Mutating a helical minibinder against an Aeromonas SMI1/KNR4 family protein

The binder covers a patch of an Aeromonas SMI1/KNR4 family protein where loops lie between helices, and where aromatic and other nonpolar side chains mingle with charged ones. It is a 66-residue minibinder that lays two helices across this surface.

Target sequence: MMDIFLGNFNMQGLKYPEKYISFLKDPSSKSFEPWMMLAHDEEDVDAWHKILHKQYPVYSLIPFAKYMANDDVACFDLKNGDIVIINSFSTIDCSCHGTYPDFGKWLTAATAEYESWNDEDE

Starting binder sequence: QKRRQIKEVYKIAASKNIRLTKLRREYLRSDGERKERAARQIPPLRVEFLAYEAIYEALMARLAAQ

Backbone model:
Amino acid sequence: MMDIFLGNFNMQGLKYPEKYISFLKDPSSKSFEPWMMLAHDEEDVDAWHKILHKQYPVYSLIPFAKYMANDDVACFDLKNGDIVIINSFSTIDCSCHGTYPDFGKWLTAATAEYESWNDEDE
Amino acid sequence: QKRRQIKEVYKIAASKNIRLTKLRREYLRSDGERKERAARQIPPLRVEFLAYEAIYEALMARLAAQ
């Protein structure tokens, strides 16, 4: 069984997208540079939720991935129903990845970047 | 070759990102001396991280121009 840690908060009846859960069950999601999926660590989803809530208290964001070369965090935006890439520190305004209409579109883009890294490996 | 350089810079940036995340978590869940220690460590580490982020972004822009 693959360990998946989705956090200790209520999505208020909303379900995670099936593609997200399916991707987390795929072993390839554990090594997905430059993105790192947060749900593979027992504390990361909760920790990043707290960080983002402190930083942006008026937003309803559920973090799911972190871009490891900058401060960007990919989140489910519960208010708008899309994917937002938000900076996790207040002094940097870098919107490197923008928004995506759903997880599948984000995953397609993230997978393309991962494959670029993987295919060039020496 | 430029992709190897990008990966080397990425690894350094990612390592600092992990350390920053641990410090931010410590800052948020602590008080007293532990909170102050985390708060003192975050700014210099963030400066280092931002420097590597800038290098990473410059290298990525050069790769895209090829």
């Amino acid at each position: 069984m693959m360990d998946i840690f989705l956090g200790n908060f209520n999505m208020q009846g909303l379900k995670y997208p099936e593609k997200y859960i399916s991707f987390l069950k795929d072993p390839s999601s554990k090594s997905f540079e430059p993105w790192m999926m947060l749900a593979h660590d027992e504390e990361d989803v909760d920790a990043w939720h707290k960080i983002l809530h402190k930083q942006y208290p008026v937003y309803s964001l559920i973090p799911f991935a972190k871009y490891m070369a900058n401060d960007d965090v990919a989140c489910f935006d519960l208010k708008n129903g899309d994917i937002v890439i938000i900076n996790s520190f207040s002094t940097i305004d870098c919107s490197c990845h923008g928004t995506y209409p759903d997880f599948g579109k984000w995953l397609t883009a993230a997978t393309a970047e991962y494959e670029s890294w993987n295919d060039e490996d020496e | 070759q430029k992709r190897r350089q990008i990966k080397e810079v990425y690894k350094i940036a990612a390592s600092k990102n992990i350390r920053l995340t641990k410090l931010r978590r410590e800052y948020l869940r602590s008080d007293g001396e532990r909170k102050e220690r985390a708060a003192r460590q975050i700014p210099p580490l963030r400066v280092e991280f931002l420097a590597y982020e800038a290098i990473y972004e410059a290298l990525m822009a050069r790769l895209a121009a090829q």

All structures and outcomes here are computed predictions, and none is a laboratory measurement. Mutations are always in the binder, and each variant is compared with the parent sequence, meaning the best design so far.

1. Binder N17, in helix 1, hydrogen-bonds to target K66 and the backbone of M68 and N70. What does N17F do? Result: It is predicted to weaken binding greatly, and no reliable pose emerges. A phenyl ring cannot make these bonds, which probably matters, and it may also crowd the loop.

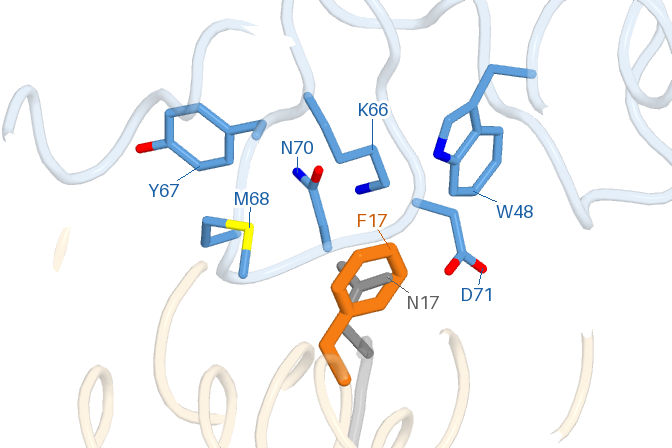
N17F near target K66, M68 and N70, with the old side chain gray, the new one orange and target residues blue. In every panel, a dashed line is a polar contact in that particular model; the text goes by what most predictions agree on, which may be fewer bonds.

2. In helix 2, binder F49 rests against target A69 and N70. How does F49V fare? Result: The variant is a poorer predicted binder, with an uncertain placement. Valine may be too short to cover this loop.

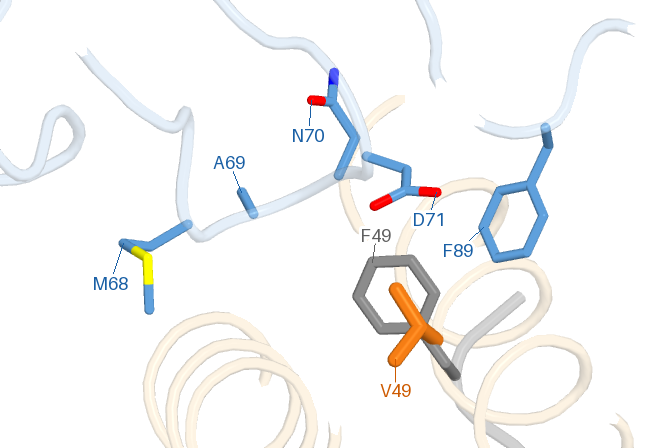
F49V beside target A69, N70 and F89.

3. Binder R24 touches target I51 and F89 and hydrogen-bonds to S88, while binder Y56 meets target Y67, A69 and W117. What follows from R24Y with Y56R? Result: The pair is predicted to be damaging. There is no dependable pose to inspect, and neither mutation can be singled out.

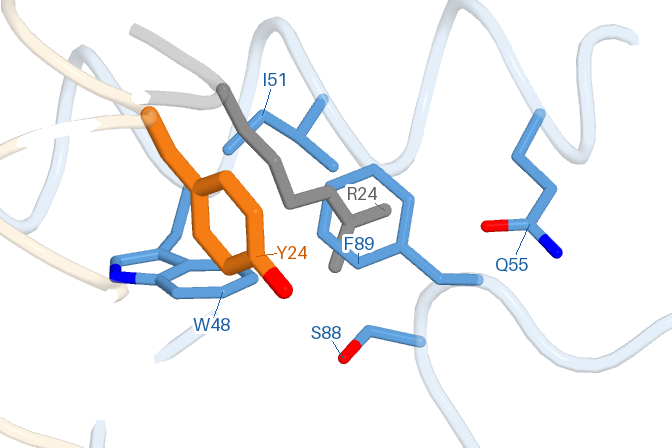
R24Y among target I51, S88 and F89.

4. Binder R29, in helix 1, only grazes target E43. What is the effect of R29D? Result: It is predicted to strengthen binding and joins the parent sequence. D29 forms a salt bridge with target K50, which apparently outweighs a lost hydrogen bond between binder R24 and target S88.

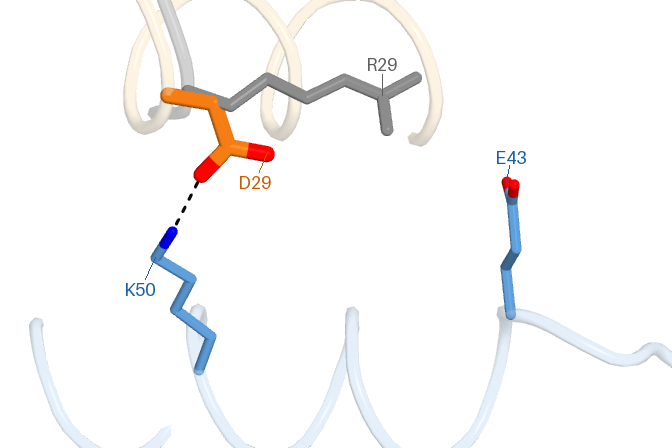
R29D with target E43 and K50.

5. Binder Y10, in helix 1, nestles among target E33, P34, M68, A69 and W117. How does Y10E compare? Result: It is predicted to be severely damaging and yields no trustworthy pose. The likely cause is trading a broad ring for a negative charge in a largely nonpolar site beside target E33.

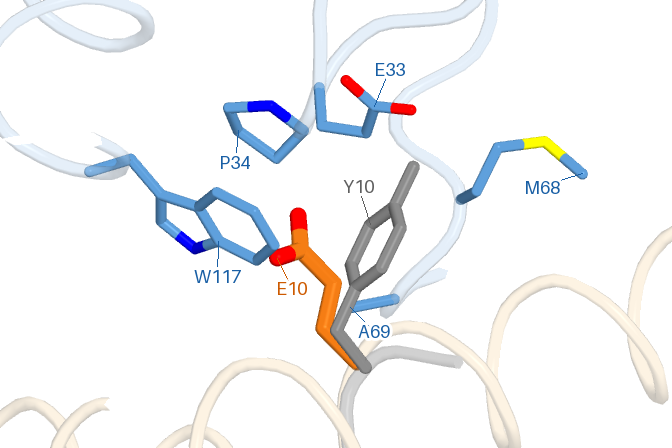
Y10E, laid onto the parent's pose, among target E33, P34, M68, A69 and W117.

6. Binder K7 lies against target W117, and binder R46 pairs with target D71 while touching F89. What happens with K7V and R46F? Result: This is a far poorer predicted binder, with no clear placement. Losing the salt bridge may contribute, though shortening residue 7 could too.

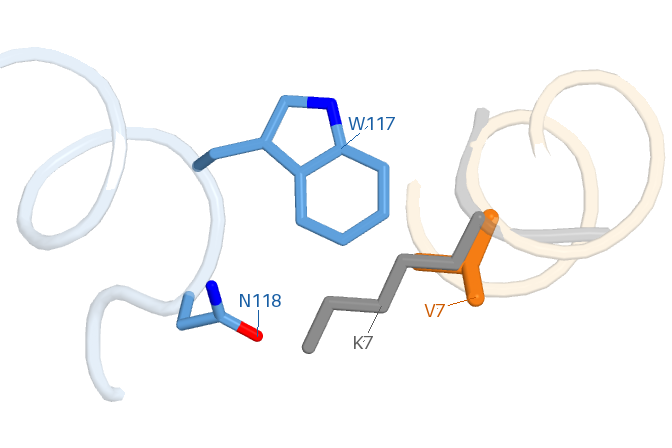
K7V, laid onto the parent's pose, near target W117 and N118.

7. Binder K7 contacts target W117, and binder N17 bonds to target K66, M68 and N70. What do K7Q and N17V do together? Result: They are predicted to weaken binding sharply, leaving the pose unresolved. Valine, like phenylalanine, lacks asparagine's amide, a plausible explanation, although K7Q may share the blame.

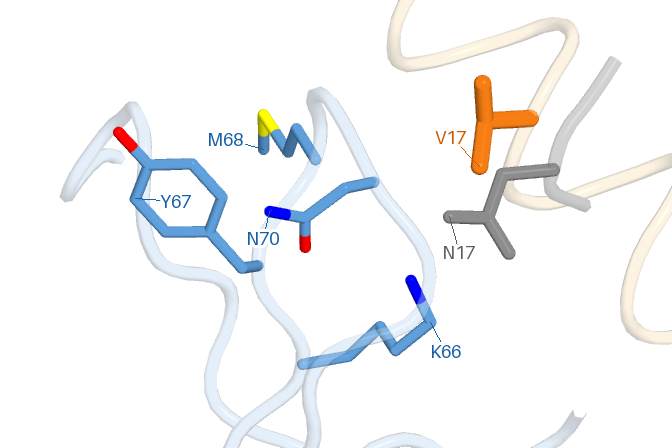
N17V beside target K66, M68 and N70.

8. Binder R25 forms a salt bridge with target E43 and touches A47; binder E53 sits against target N70, near the like-charged D71. How does R25V with E53F fare? Result: The combination is predicted to be very damaging. V25 retains only target A47, and F53 meets target A69 and N70. Among other shifts, binder Y10 loses target A69 and binder N17 its bond to target K66, so the new ring may be disturbing its neighbours.

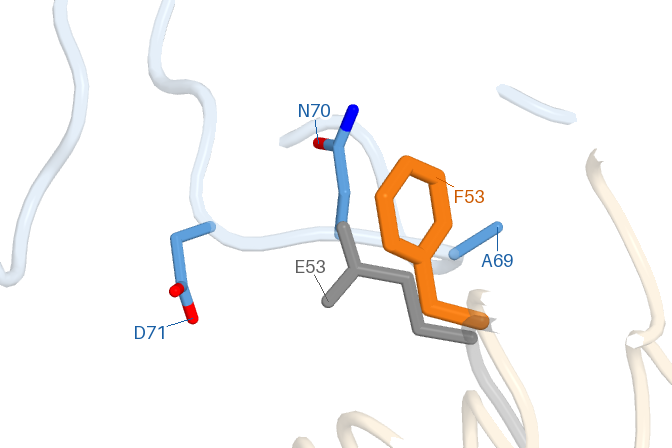
E53F near target A69, N70 and D71.

9. What about R25V alone, replacing the arginine that contacts target E43 and A47? Result: It is predicted to be advantageous and is carried forward. V25 touches target A47, and binder D29 settles against target K50, although binder N17 again loses its bond to target K66. A compact nonpolar residue seems to suit this spot, and the comparison implicates E53F in variant 8.

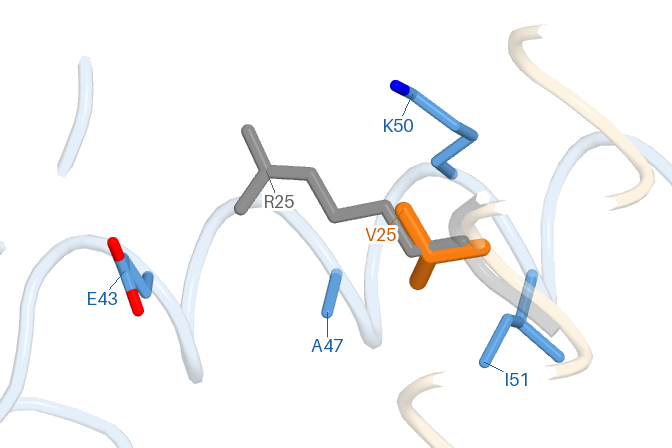
R25V with target E43, A47 and K50.

10. Binder T21 leans on target W48, and binder R46 engages target D71 and F89. What comes of T21Y with R46Y? Result: Binding is predicted to weaken. Both tyrosines keep the aromatic neighbours, with Y21 hydrogen-bonding to target D44 and Y46 to target D71. These bonds may not repay the lost salt bridge, but the two effects are not separated.

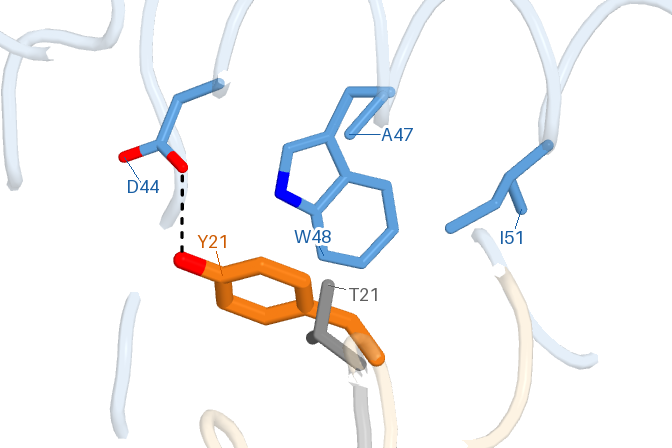
T21Y near target D44 and W48.

11. Binder Y56, in helix 2, hydrogen-bonds to target Y67 and W117 and lies against Y67 and A69. What does Y56L do? Result: It gives a poorer predicted binder. Leucine reaches only target W117, and several helix 1 contacts disappear, suggesting that a ring fills this space better.

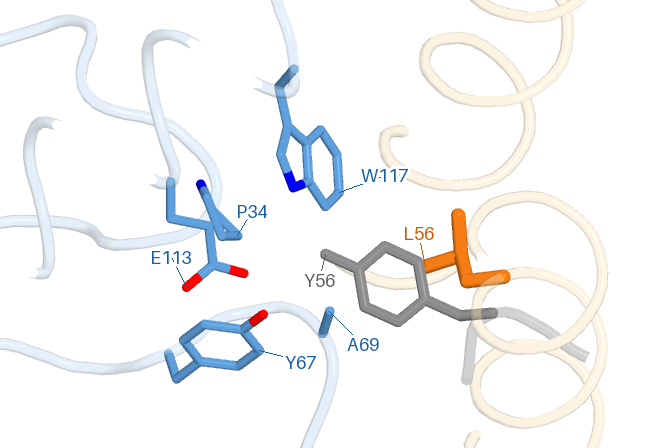
Y56L among target Y67, A69 and W117.

12. Binder I18, in helix 1, touches target M68. How does I18K fare? Result: It is predicted to be tolerated, with little change, and the parent sequence stays. Lysine still contacts M68, presumably through the hydrocarbon part of its side chain.

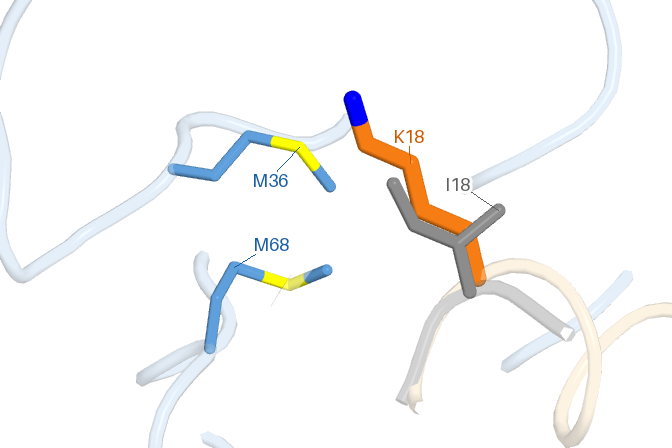
I18K beside target M36 and M68.

13. Binder E53, in helix 2, contacts target N70 close to the acidic D71. What is the effect of E53Q? Result: Predicted binding is essentially unchanged, and E53 is retained. Glutamine keeps the N70 contact without the charge, so repulsion here seems to cost little.

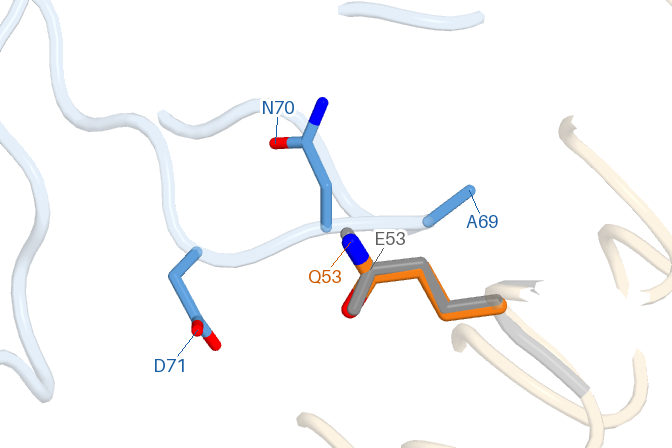
E53Q with target A69, N70 and D71.

14. Binder P43, in helix 2, makes no lasting contact with the target. Does P43A matter? Result: It is predicted to be tolerated, without gain, and is not kept. Alanine also stays clear of the target, and its usual preference for helices brings no evident benefit.

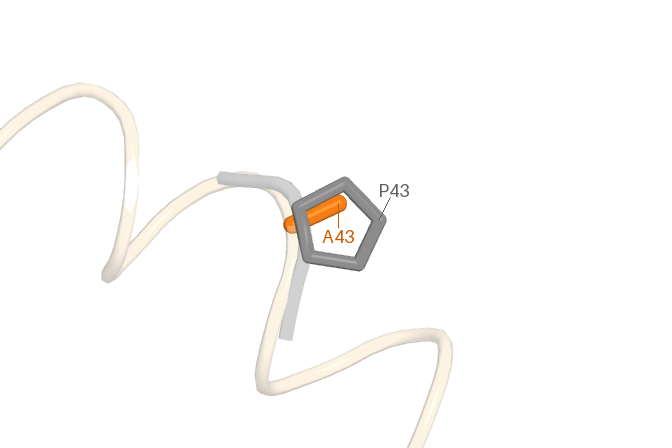
P43A, with no target residue near enough to draw.

15. Binder R46, in helix 2, has its salt bridge to target D71 and rests on F89. What happens with R46M? Result: The mutation is predicted to be damaging. Methionine preserves the F89 contact but cannot pair with D71, which suggests that the positive charge matters.

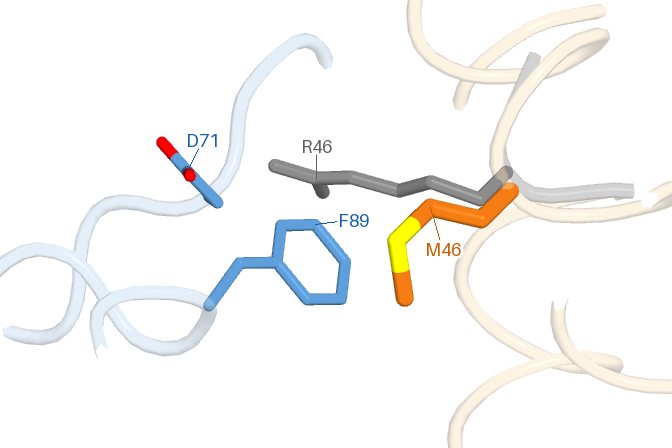
R46M near target D71 and F89.

16. Binder Q1, at the chain's tip, brushes target D121, while binder Y56 hydrogen-bonds to target Y67 and W117. How does Q1S with Y56F compare? Result: It is a better predicted binder, and both mutations enter the parent sequence. F56 fits against target Y67, A69 and W117, and binder R3 and L63 now reach W117 too. S1 has no persistent contact, so Y56F is the likelier cause, though it is not tested alone.

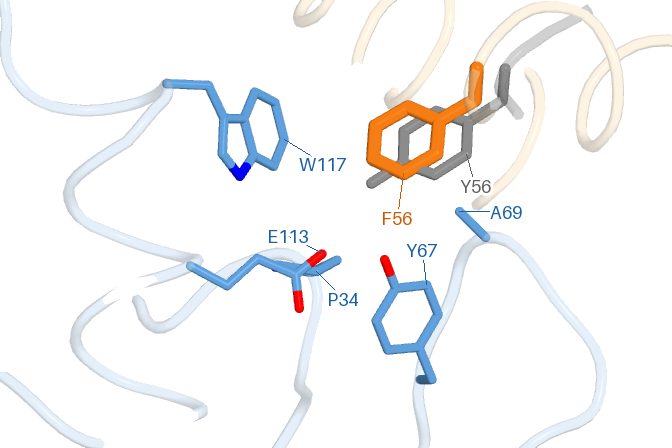
Y56F among target Y67, A69 and W117.

17. Binder E53 now lies against both A69 and N70 of the target. What does E53N do? Result: It is predicted to weaken binding greatly. Asparagine keeps N70 and hydrogen-bonds to the A69 backbone, so the contacts do not readily explain the drop. With glutamine tolerated and phenylalanine disfavored, length and shape may count for more than charge.

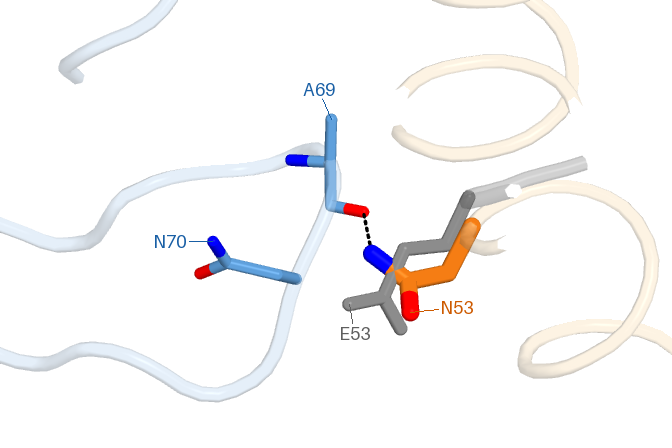
E53N beside target A69 and N70.

18. Binder A14 skims target M68, and binder M60 lies across target E113 and W117. What follows from A14S with M60Q? Result: Together they are predicted to be damaging. S14 remains a marginal contact, while Q60 hydrogen-bonds to target E113 but leaves W117, as do binder R3 and L63. Uncovering that tryptophan may be the cost, though A14S cannot be excluded.

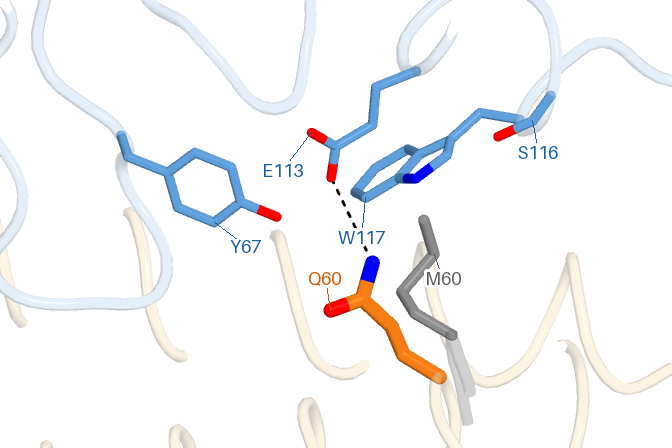
M60Q near target E113 and W117.

The best design overall is variant 16, which carries Q1S, R25V, R29D and Y56F. It is a far better predicted binder than the start, with a confidently modelled interface.

Final binder sequence: SKRRQIKEVYKIAASKNIRLTKLRVEYLDSDGERKERAARQIPPLRVEFLAYEAIFEALMARLAAQ

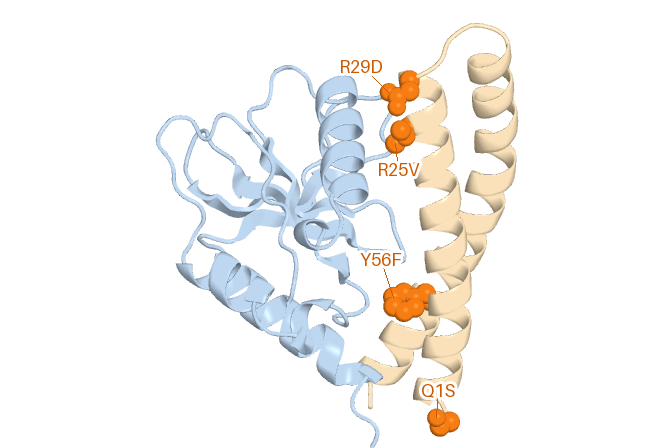
The final complex, with the target pale blue, the binder pale orange and side chains that differ from the start as orange spheres.

Against this target, the predictions favor aromatic rings at binder positions 10, 49 and 56, gathered around target A69, and nonpolar cover for target W117 from binder Y10, F56 and probably M60. They also favor well-placed polar groups: asparagine at binder 17 for the backbone of target M68 and N70, arginine at 46 for target D71, and aspartate at 29 for target K50. Binder position 25 does well with a compact valine against target A47, and 53 with glutamate or glutamine, while 18 and 43 show some latitude.

The predictions argue against replacing the binder's interface rings with smaller or charged side chains, removing the amide at 17 or the charge at 46, and making residue 53 shorter or aromatic. A new hydrogen bond is no assurance of better predicted binding, especially when it replaces a salt bridge or close nonpolar contact.